User: How can a small helical binder grip a surface that mixes exposed hydrophobic side chains, backbone groups that need hydrogen-bond partners, and charges of both signs? The target is sporulation initiation phosphotransferase F from Myxococcales, and the binder has 64 residues.

Target sequence: MKVLIADDEPRIAKSLARIIESYGYEPTLARDGLEAWELFAEDPQIWGLVITDIRMPKLDGVALVKRIRACGSDIRVVFISGHGEVPDVEGVAPAMFLAKPFRRAQLLDALNGI

Starting binder: SLSVKSLFYLMIAAAQQGDEKSAKRYYDQLMKKAKEKEKDAFEKQYERDVQTARRDKGNGELIQ

A model of the two together, with the target as the first chain:
Amino acid sequence: MKVLIADDEPRIAKSLARIIESYGYEPTLARDGLEAWELFAEDPQIWGLVITDIRMPKLDGVALVKRIRACGSDIRVVFISGHGEVPDVEGVAPAMFLAKPFRRAQLLDALNGI
Amino acid sequence: SLSVKSLFYLMIAAAQQGDEKSAKRYYDQLMKKAKEKEKDAFEKQYERDVQTARRDKGNGELIQ
Repeated sequence: MKVLIADDEPRIAKSLARIIESYGYEPTLARDGLEAWELFAEDPQIWGLVITDIRMPKLDGVALVKRIRACGSDIRVVFISGHGEVPDVEGVAPAMFLAKPFRRAQLLDALNGI
Repeated sequence: SLSVKSLFYLMIAAAQQGDEKSAKRYYDQLMKKAKEKEKDAFEKQYERDVQTARRDKGNGELIQ
């Protein structure tokens, strides 16, 4: 399954990618929301999951997901949220949230849709 | 009193850390303030987070 990861922190992005690969998924990293949007929009049907931080330059994670929903995609989304960053849940559904810091178990359950 | 957004974040963070007492307290406050449309999403998030933390039982590595 192809997983799009939008995160502007290289250390976090690499750590997520390694964990996701170890479970047999295929991660693609985007360094900001605009790059993530361009990758998604190029071929929307190939993606199984989007993992996005909320605060990113150029296009934030909420704006990214709203563009994805405007395409008619109901792809599962996982937001990685810091304190005070939580969006209106109705505006971005279906979505799951991970608070930073999180454990591998929370990430695995998000990947599996449980 | 805390906003809906703050309660939602605090509920998630507490549940992820295995602090079920705090997570339940934030969840109860959240559900009192939640719009009807929001309740299903908040409940599903809470139940999933508590179940995951119980299964993991403090398995060690924090990511960030």

Expert: It has to cover the nonpolar patches while compensating polar groups for the water they lose. All structures and binding outcomes here come from computation rather than measurement.

The binder starts with helices 1 and 3 against the target's Val86, Val89 and Met96 to Ala99. Helix 3 continues past the target's Asp109, and the binder's tail runs beside target Pro101 to Arg103.

User: The first trial makes Y9H in helix 1 and Q64Y at the tail's tip. What happens?

Expert: The pair scores about level with the starting design, which remains the running best. His9 lacks Tyr9's contact with target Val86 and its hydrogen bond to the target's Lys100 backbone. Tyr64 reaches much more than Gln64 does, packing against the target's Ile12 and Phe102 and hydrogen-bonding to its Asp7, Glu9 and Asp53. Gain and loss may cancel.

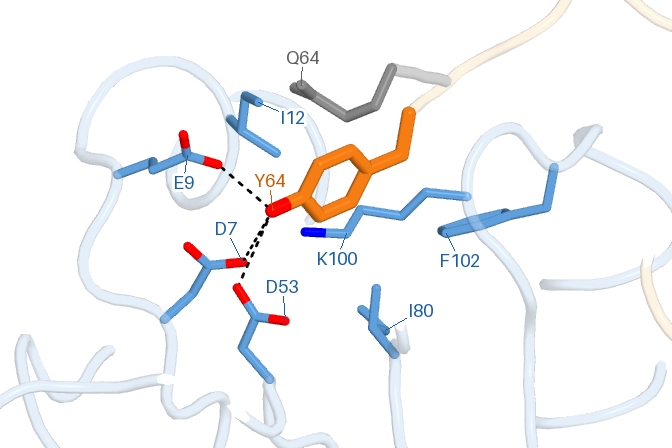
Q64Y beside target Asp7, Glu9, Ile12, Asp53 and Phe102, with the old side chain gray, the new one orange and target residues blue. The close-ups each come from a single predicted structure, whose polar contacts are dashed; the text follows the consensus of the predictions, so the two can differ.

User: What about Q16E in helix 1, with D49N and D56E in helix 3?

Expert: They are predicted to destabilize the complex greatly, and no reliable pose emerges. Binder Gln16 hydrogen-bonds to the backbone of target Ala99 and Pro101. Glutamate cannot donate such bonds, a possible cause, though the other changes may contribute.

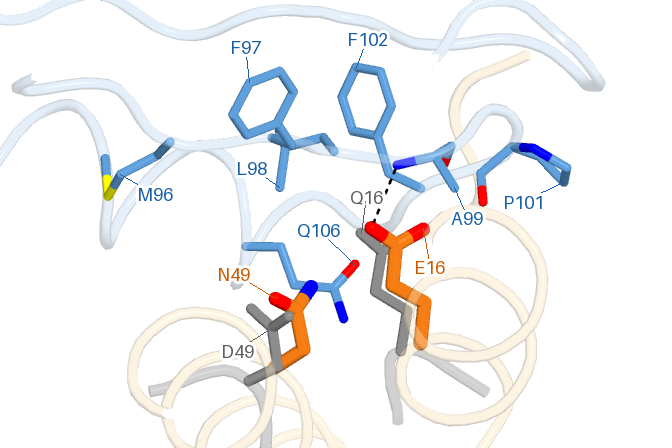
Q16E and D49N near target Met96 to Ala99, Pro101 and Gln106.

User: And E38N and T52E in helix 3, plus L62I in the tail?

Expert: This trial is inferior by the score. Asn38 removes a negative charge near target Asp88, but Glu52 puts one beside target Asp109, where Thr52 makes a hydrogen bond. Ile62 only grazes the target's Pro101 and Arg103, which Leu62 rests against. Repulsion and looser packing probably outweigh any relief.

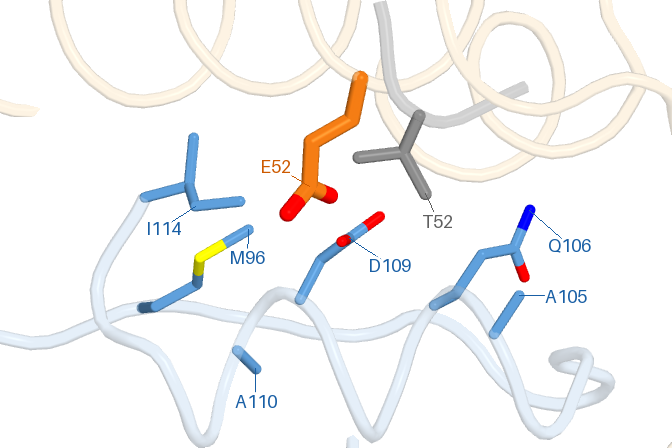
T52E near target Ala105, Gln106 and Asp109.

User: How do K39R, T52I and R55E fare, all in helix 3?

Expert: They score below the running best, with no dependable placement of the binder. Its Lys39 has no lasting target contact, but its Thr52 and Arg55 both engage target Asp109. Isoleucine lacks the hydroxyl, and glutamate would turn a salt bridge into repulsion, which could explain the decline.

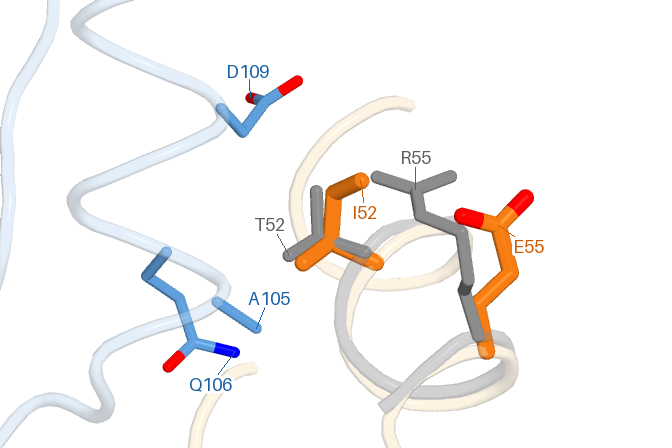
T52I and R55E near target Ala105, Gln106 and Asp109.

User: What comes of A13F in helix 1 and G58D in the tail?

Expert: The combination is computed to be unfavorable, and its pose is uncertain. Binder Ala13 just brushes target Ala99, and binder Gly58 brushes target Arg103. The ring may not fit, or the tail may need glycine's flexibility. The contacts don't settle it.

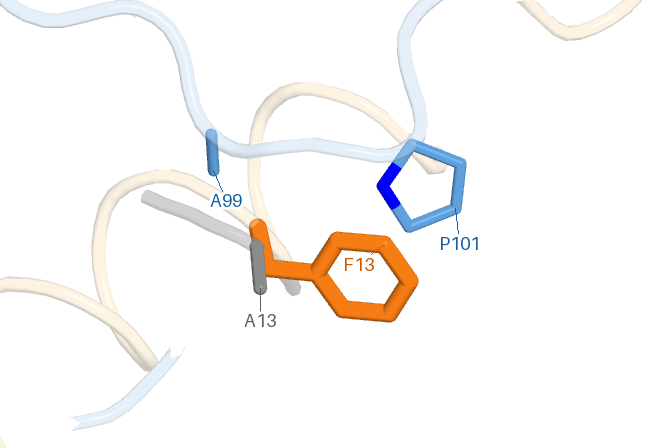
A13F near target Ala99 and Pro101.

User: Next come E38L and A41L in helix 3. What do they do?

Expert: They are predicted to boost binding, and both enter the running best. Leu38 keeps Glu38's packing on target Val89 without putting a like charge near target Asp88. Ala41 skims that valine, while Leu41 lightly meets the target's Ala95 and Phe97. Nonpolar side chains plausibly suit this hydrophobic patch, though neither change is tested alone.

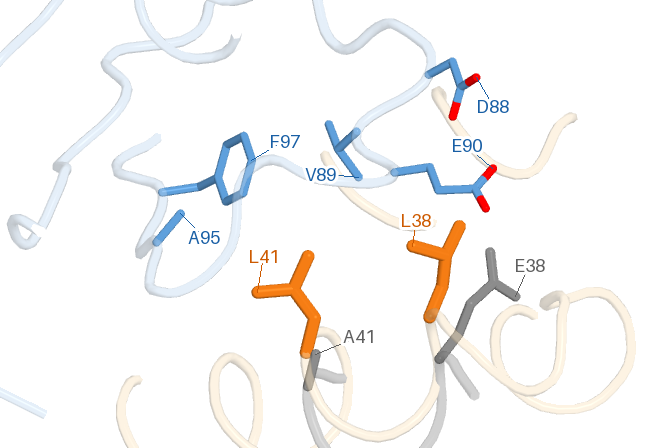
E38L and A41L near target Asp88, Val89, Glu90, Ala95 and Phe97.

User: How about F8E and L10S in helix 1?

Expert: The design scores far below the running best and has no trustworthy pose. Binder Phe8 lies against the target's Val86 and Phe97, where a carboxylate would probably be costly to bury. Binder Leu10 makes no steady contact with the target, but serine there could weaken the helix.

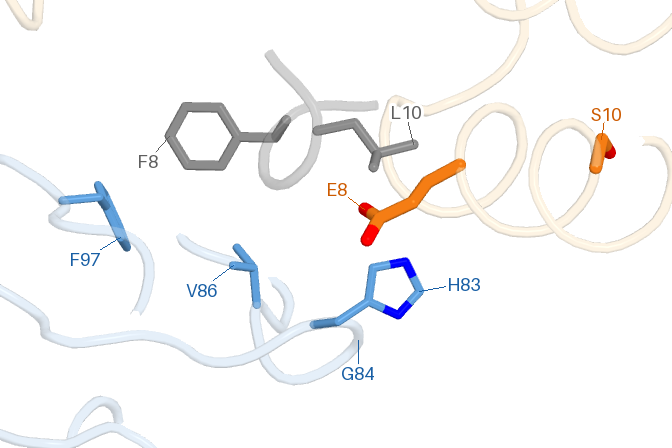
F8E and L10S, with the variant laid onto the earlier pose, near target His83, Gly84, Val86 and Phe97.

User: What follows from D56I in helix 3 and N59K in the tail?

Expert: A large gain: they are predicted to stabilize the complex, and both are carried forward. Asp56 packs only on target Ala105, whereas Ile56 also covers the target's Arg103 and Gln106, whose long side chains offer nonpolar carbon. Lys59 grazes that arginine, where Asn59 has no steady partner. Farther away, binder Lys5 gains a backbone hydrogen bond with target Val86, while binder Tyr9 loses its bond to target Lys100. Broader packing at position 56 is a plausible reason, but it isn't isolated.

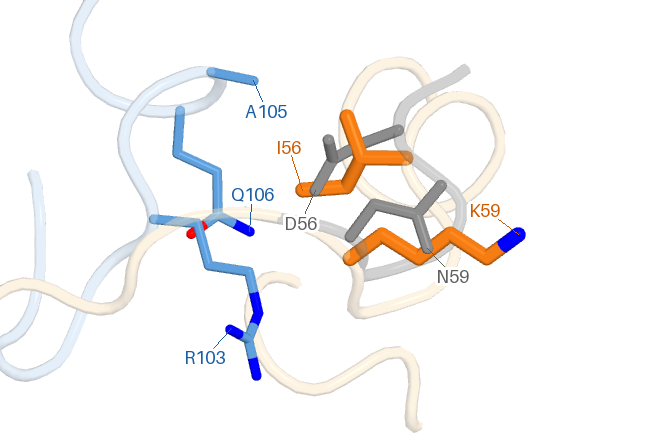
D56I and N59K near target Arg103, Ala105 and Gln106.

User: And Q16T in helix 1 with Q45N in helix 3?

Expert: These are predicted to diminish binding sharply, leaving no credible pose. Both glutamines hydrogen-bond to target backbone, Gln16 at Ala99 and Pro101, and Gln45 at Phe97. Shorter side chains may struggle to hold that stretch in this setting.

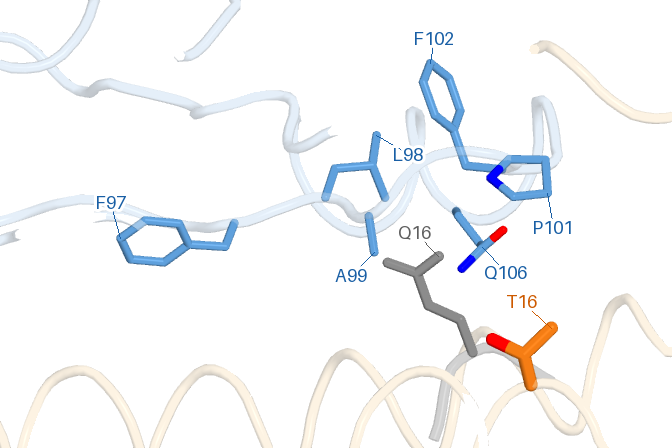
Q16T near target Phe97 to Ala99, Pro101, Phe102 and Gln106.

User: What if Q45N comes with its neighbor K44M?

Expert: That pair is far inferior by the score, and the binder's position is unresolved. Its Lys44 has no stable target contact, so suspicion falls on shortening Gln45, which lies on the target's Met96 and Phe97. An effect of the methionine can't be excluded.

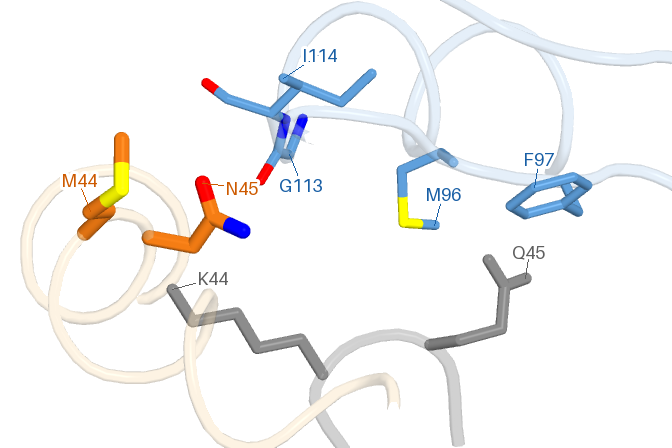
Q45N and K44M, with the variant laid onto the earlier pose, near target Met96, Phe97, Gly113 and Ile114.

User: What about E36P and D49N, both in helix 3?

Expert: Together they are computed to be strongly unfavorable. Neither Glu36 nor Pro36 engages the target, and Asn49, like Asp49, only skims target Phe97. Binder Lys5 loses its hold on target Glu85 to Pro87. Proline may distort the helix, but the local contacts explain little.

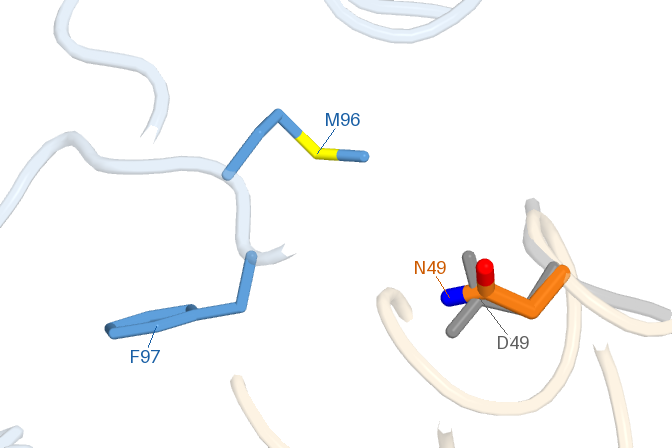
D49N near target Met96 and Phe97.

User: How do Q16T, K44M and Q45N do together?

Expert: They score well below the running best, by a large margin, again without a reliable pose. Both glutamines that bond to the target's backbone are shortened, and Met44 shows no sign of compensating.

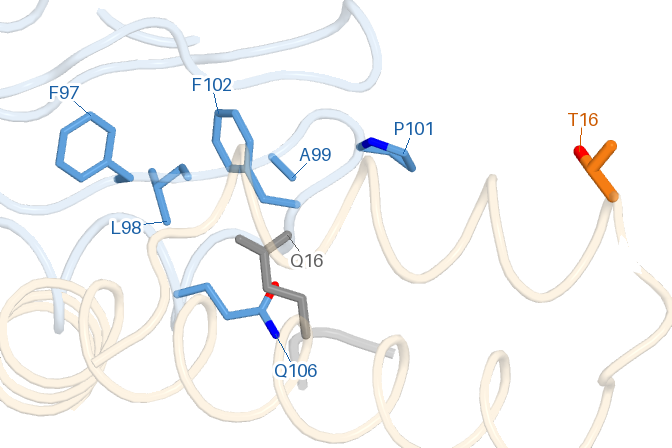
Q16T, with the variant laid onto the earlier pose, near target Phe97 to Ala99, Pro101 and Gln106.

User: And T52Y with R55K in helix 3?

Expert: The prediction is that they destabilize the complex severely. Lys55 preserves Arg55's salt bridge to target Asp109. Tyr52 still packs on the target's Gln106 and Asp109 but lacks Thr52's hydrogen bond, and binder Lys5 loses its backbone bond to target Val86. Each replacement tried for Thr52 comes with a worse outcome, suggesting that a small hydroxyl suits the spot, though other changes always accompany it.

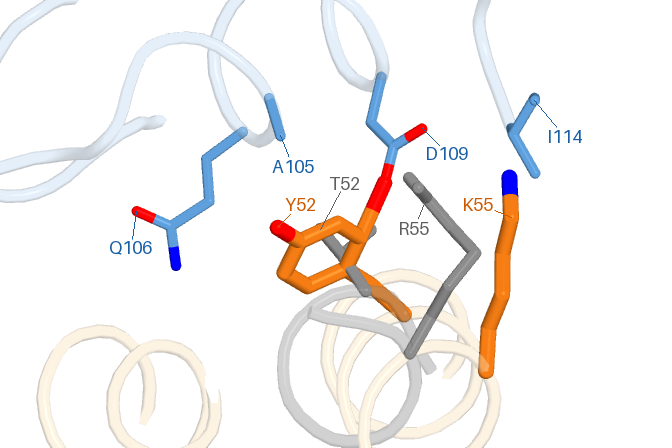
T52Y and R55K near target Ala105, Gln106, Asp109 and Ile114.

User: What happens with Q16T, Q45N and D49N?

Expert: This design is superior by the score and becomes the running best. Thr16 gives up Gln16's bonds to target Ala99 and Pro101, packs on target Phe102, and keeps a backbone bond to target Gln106. Asn45 hydrogen-bonds to the target's backbone at Ala95 as well as Phe97. Asn49 now bonds to that Phe97 backbone too, where Asp49 hardly makes contact.

Q16T and Q45N alone score far lower, so D49N makes the difference in this background. Its amide can donate a hydrogen bond that aspartate cannot, perhaps letting the shorter side chains settle against the strand. Its earlier appearances, with other partners, bring no gain.

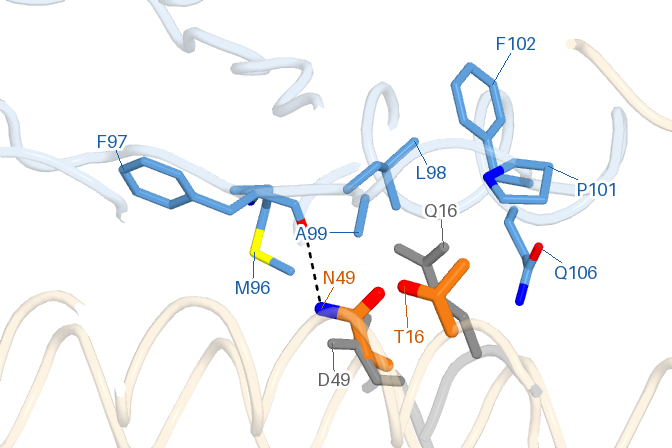
Q16T and D49N near target Met96 to Ala99, Pro101, Phe102 and Gln106.

User: How do K5M in helix 1 and I63D in the tail compare?

Expert: They are predicted to diminish binding greatly. Met5 packs along target Val86 to Val89 but lacks Lys5's backbone bond to Val86. Ile63 nestles against the target's Ile19 and Phe102 and pairs with the Phe102 backbone, whereas Asp63 holds no steady contact. A charge probably cannot replace that hydrophobic anchor.

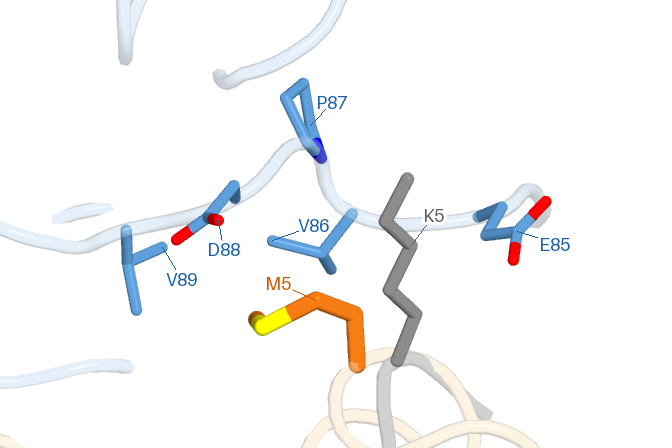
K5M near target Glu85 to Val89.

User: What about T16L in helix 1 and N45F in helix 3?

Expert: The pair scores far below the running best, with no convincing pose. Phenylalanine cannot make Asn45's hydrogen bonds to the target's Ala95 and Phe97 backbone. Leucine may also fit differently from Thr16 against target Phe102.

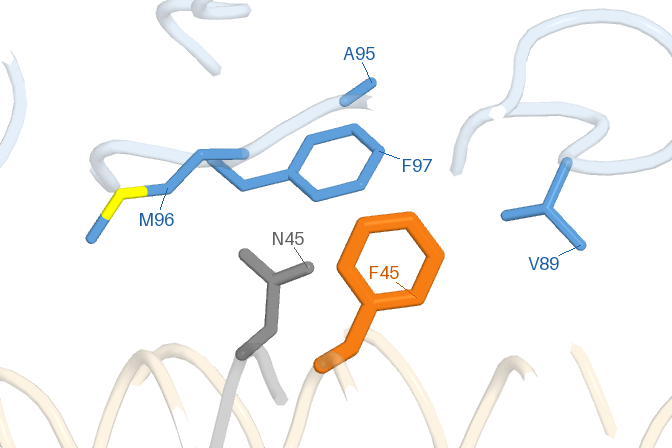
N45F near target Val89, Ala95, Met96 and Phe97.

User: And Y9T and Q17I in helix 1, with N45Y?

Expert: These are computed to be highly unfavorable, and the pose is in doubt. Binder Tyr9 spans target Ser81 and His83 to Val86, more than threonine is likely to cover. Isoleucine cannot reproduce Gln17's hydrogen bond to the target's Pro101 backbone, and tyrosine probably fits poorly where Asn45 meets the strand. Any of these could contribute.

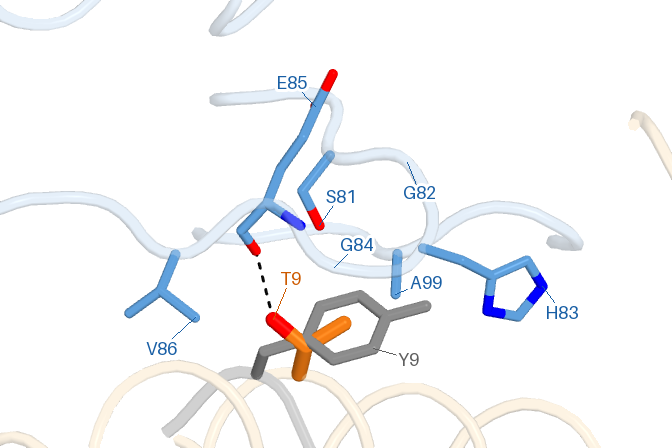
Y9T near target Ser81 to Val86 and Ala99.

User: What do K5L in helix 1 and E61K in the tail do?

Expert: They are far inferior by the score, and the binder shifts position. Glu61 forms salt bridges with the target's Arg18 and Arg104, which would likely repel lysine. Lys5 lies along target Glu85 to Pro87. Neither replacement keeps a steady target contact.

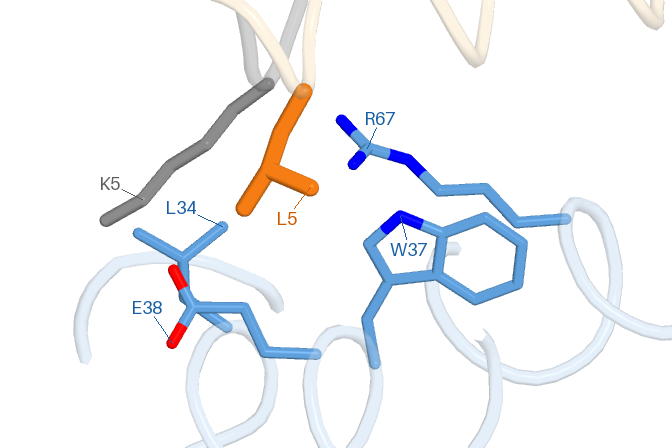
K5L, with the old binder laid onto the new pose, and target Leu34, Trp37, Glu38 and Arg67.

User: Which design is best overall?

Expert: The one carrying Q16T, E38L, A41L, Q45N, D49N, D56I and N59K. It scores far above the start, with a confidently predicted interface.

Final binder: SLSVKSLFYLMIAAATQGDEKSAKRYYDQLMKKAKEKLKDLFEKNYERNVQTARRIKGKGELIQ

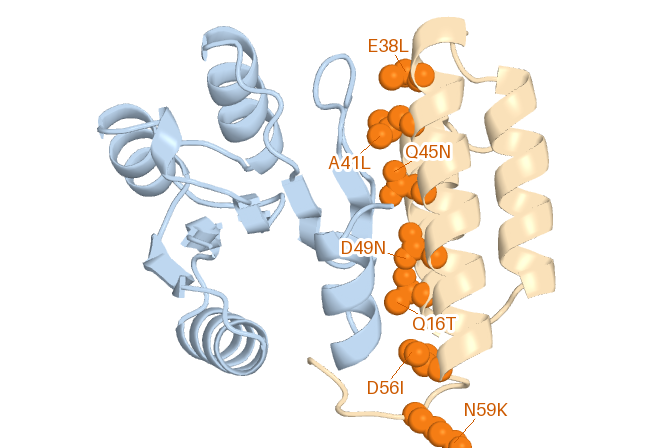
The whole final complex, with the target pale blue, the binder pale orange and side chains that differ from the start as orange spheres.

User: What does this target want from a binder?

Expert: The predictions favor nonpolar side chains at binder positions 8, 12, 38 and 41, covering the target's Val86, Val89 and Phe97. They also favor Ile56 against target Arg103 and Gln106, and Leu62 and Ile63 around target Phe102. Binder Lys5 and the broad ring of Tyr9 hold the target loop around Glu85.

The target's exposed backbone appears to want amide donors: binder Asn45 and Asn49, which succeed alongside Thr16, and Gln17. Target Asp109 is matched by binder Thr52 and Arg55, and the target's Arg18 and Arg104 by binder Glu61.

The predictions argue against carboxylates at binder positions 8 and 63, like charges facing the target's Asp88, Asp109 or Arg104, aromatic rings at binder positions 45 and 52, and proline inside helix 3. These lessons come from combined changes, so each side chain is best judged with its neighbors.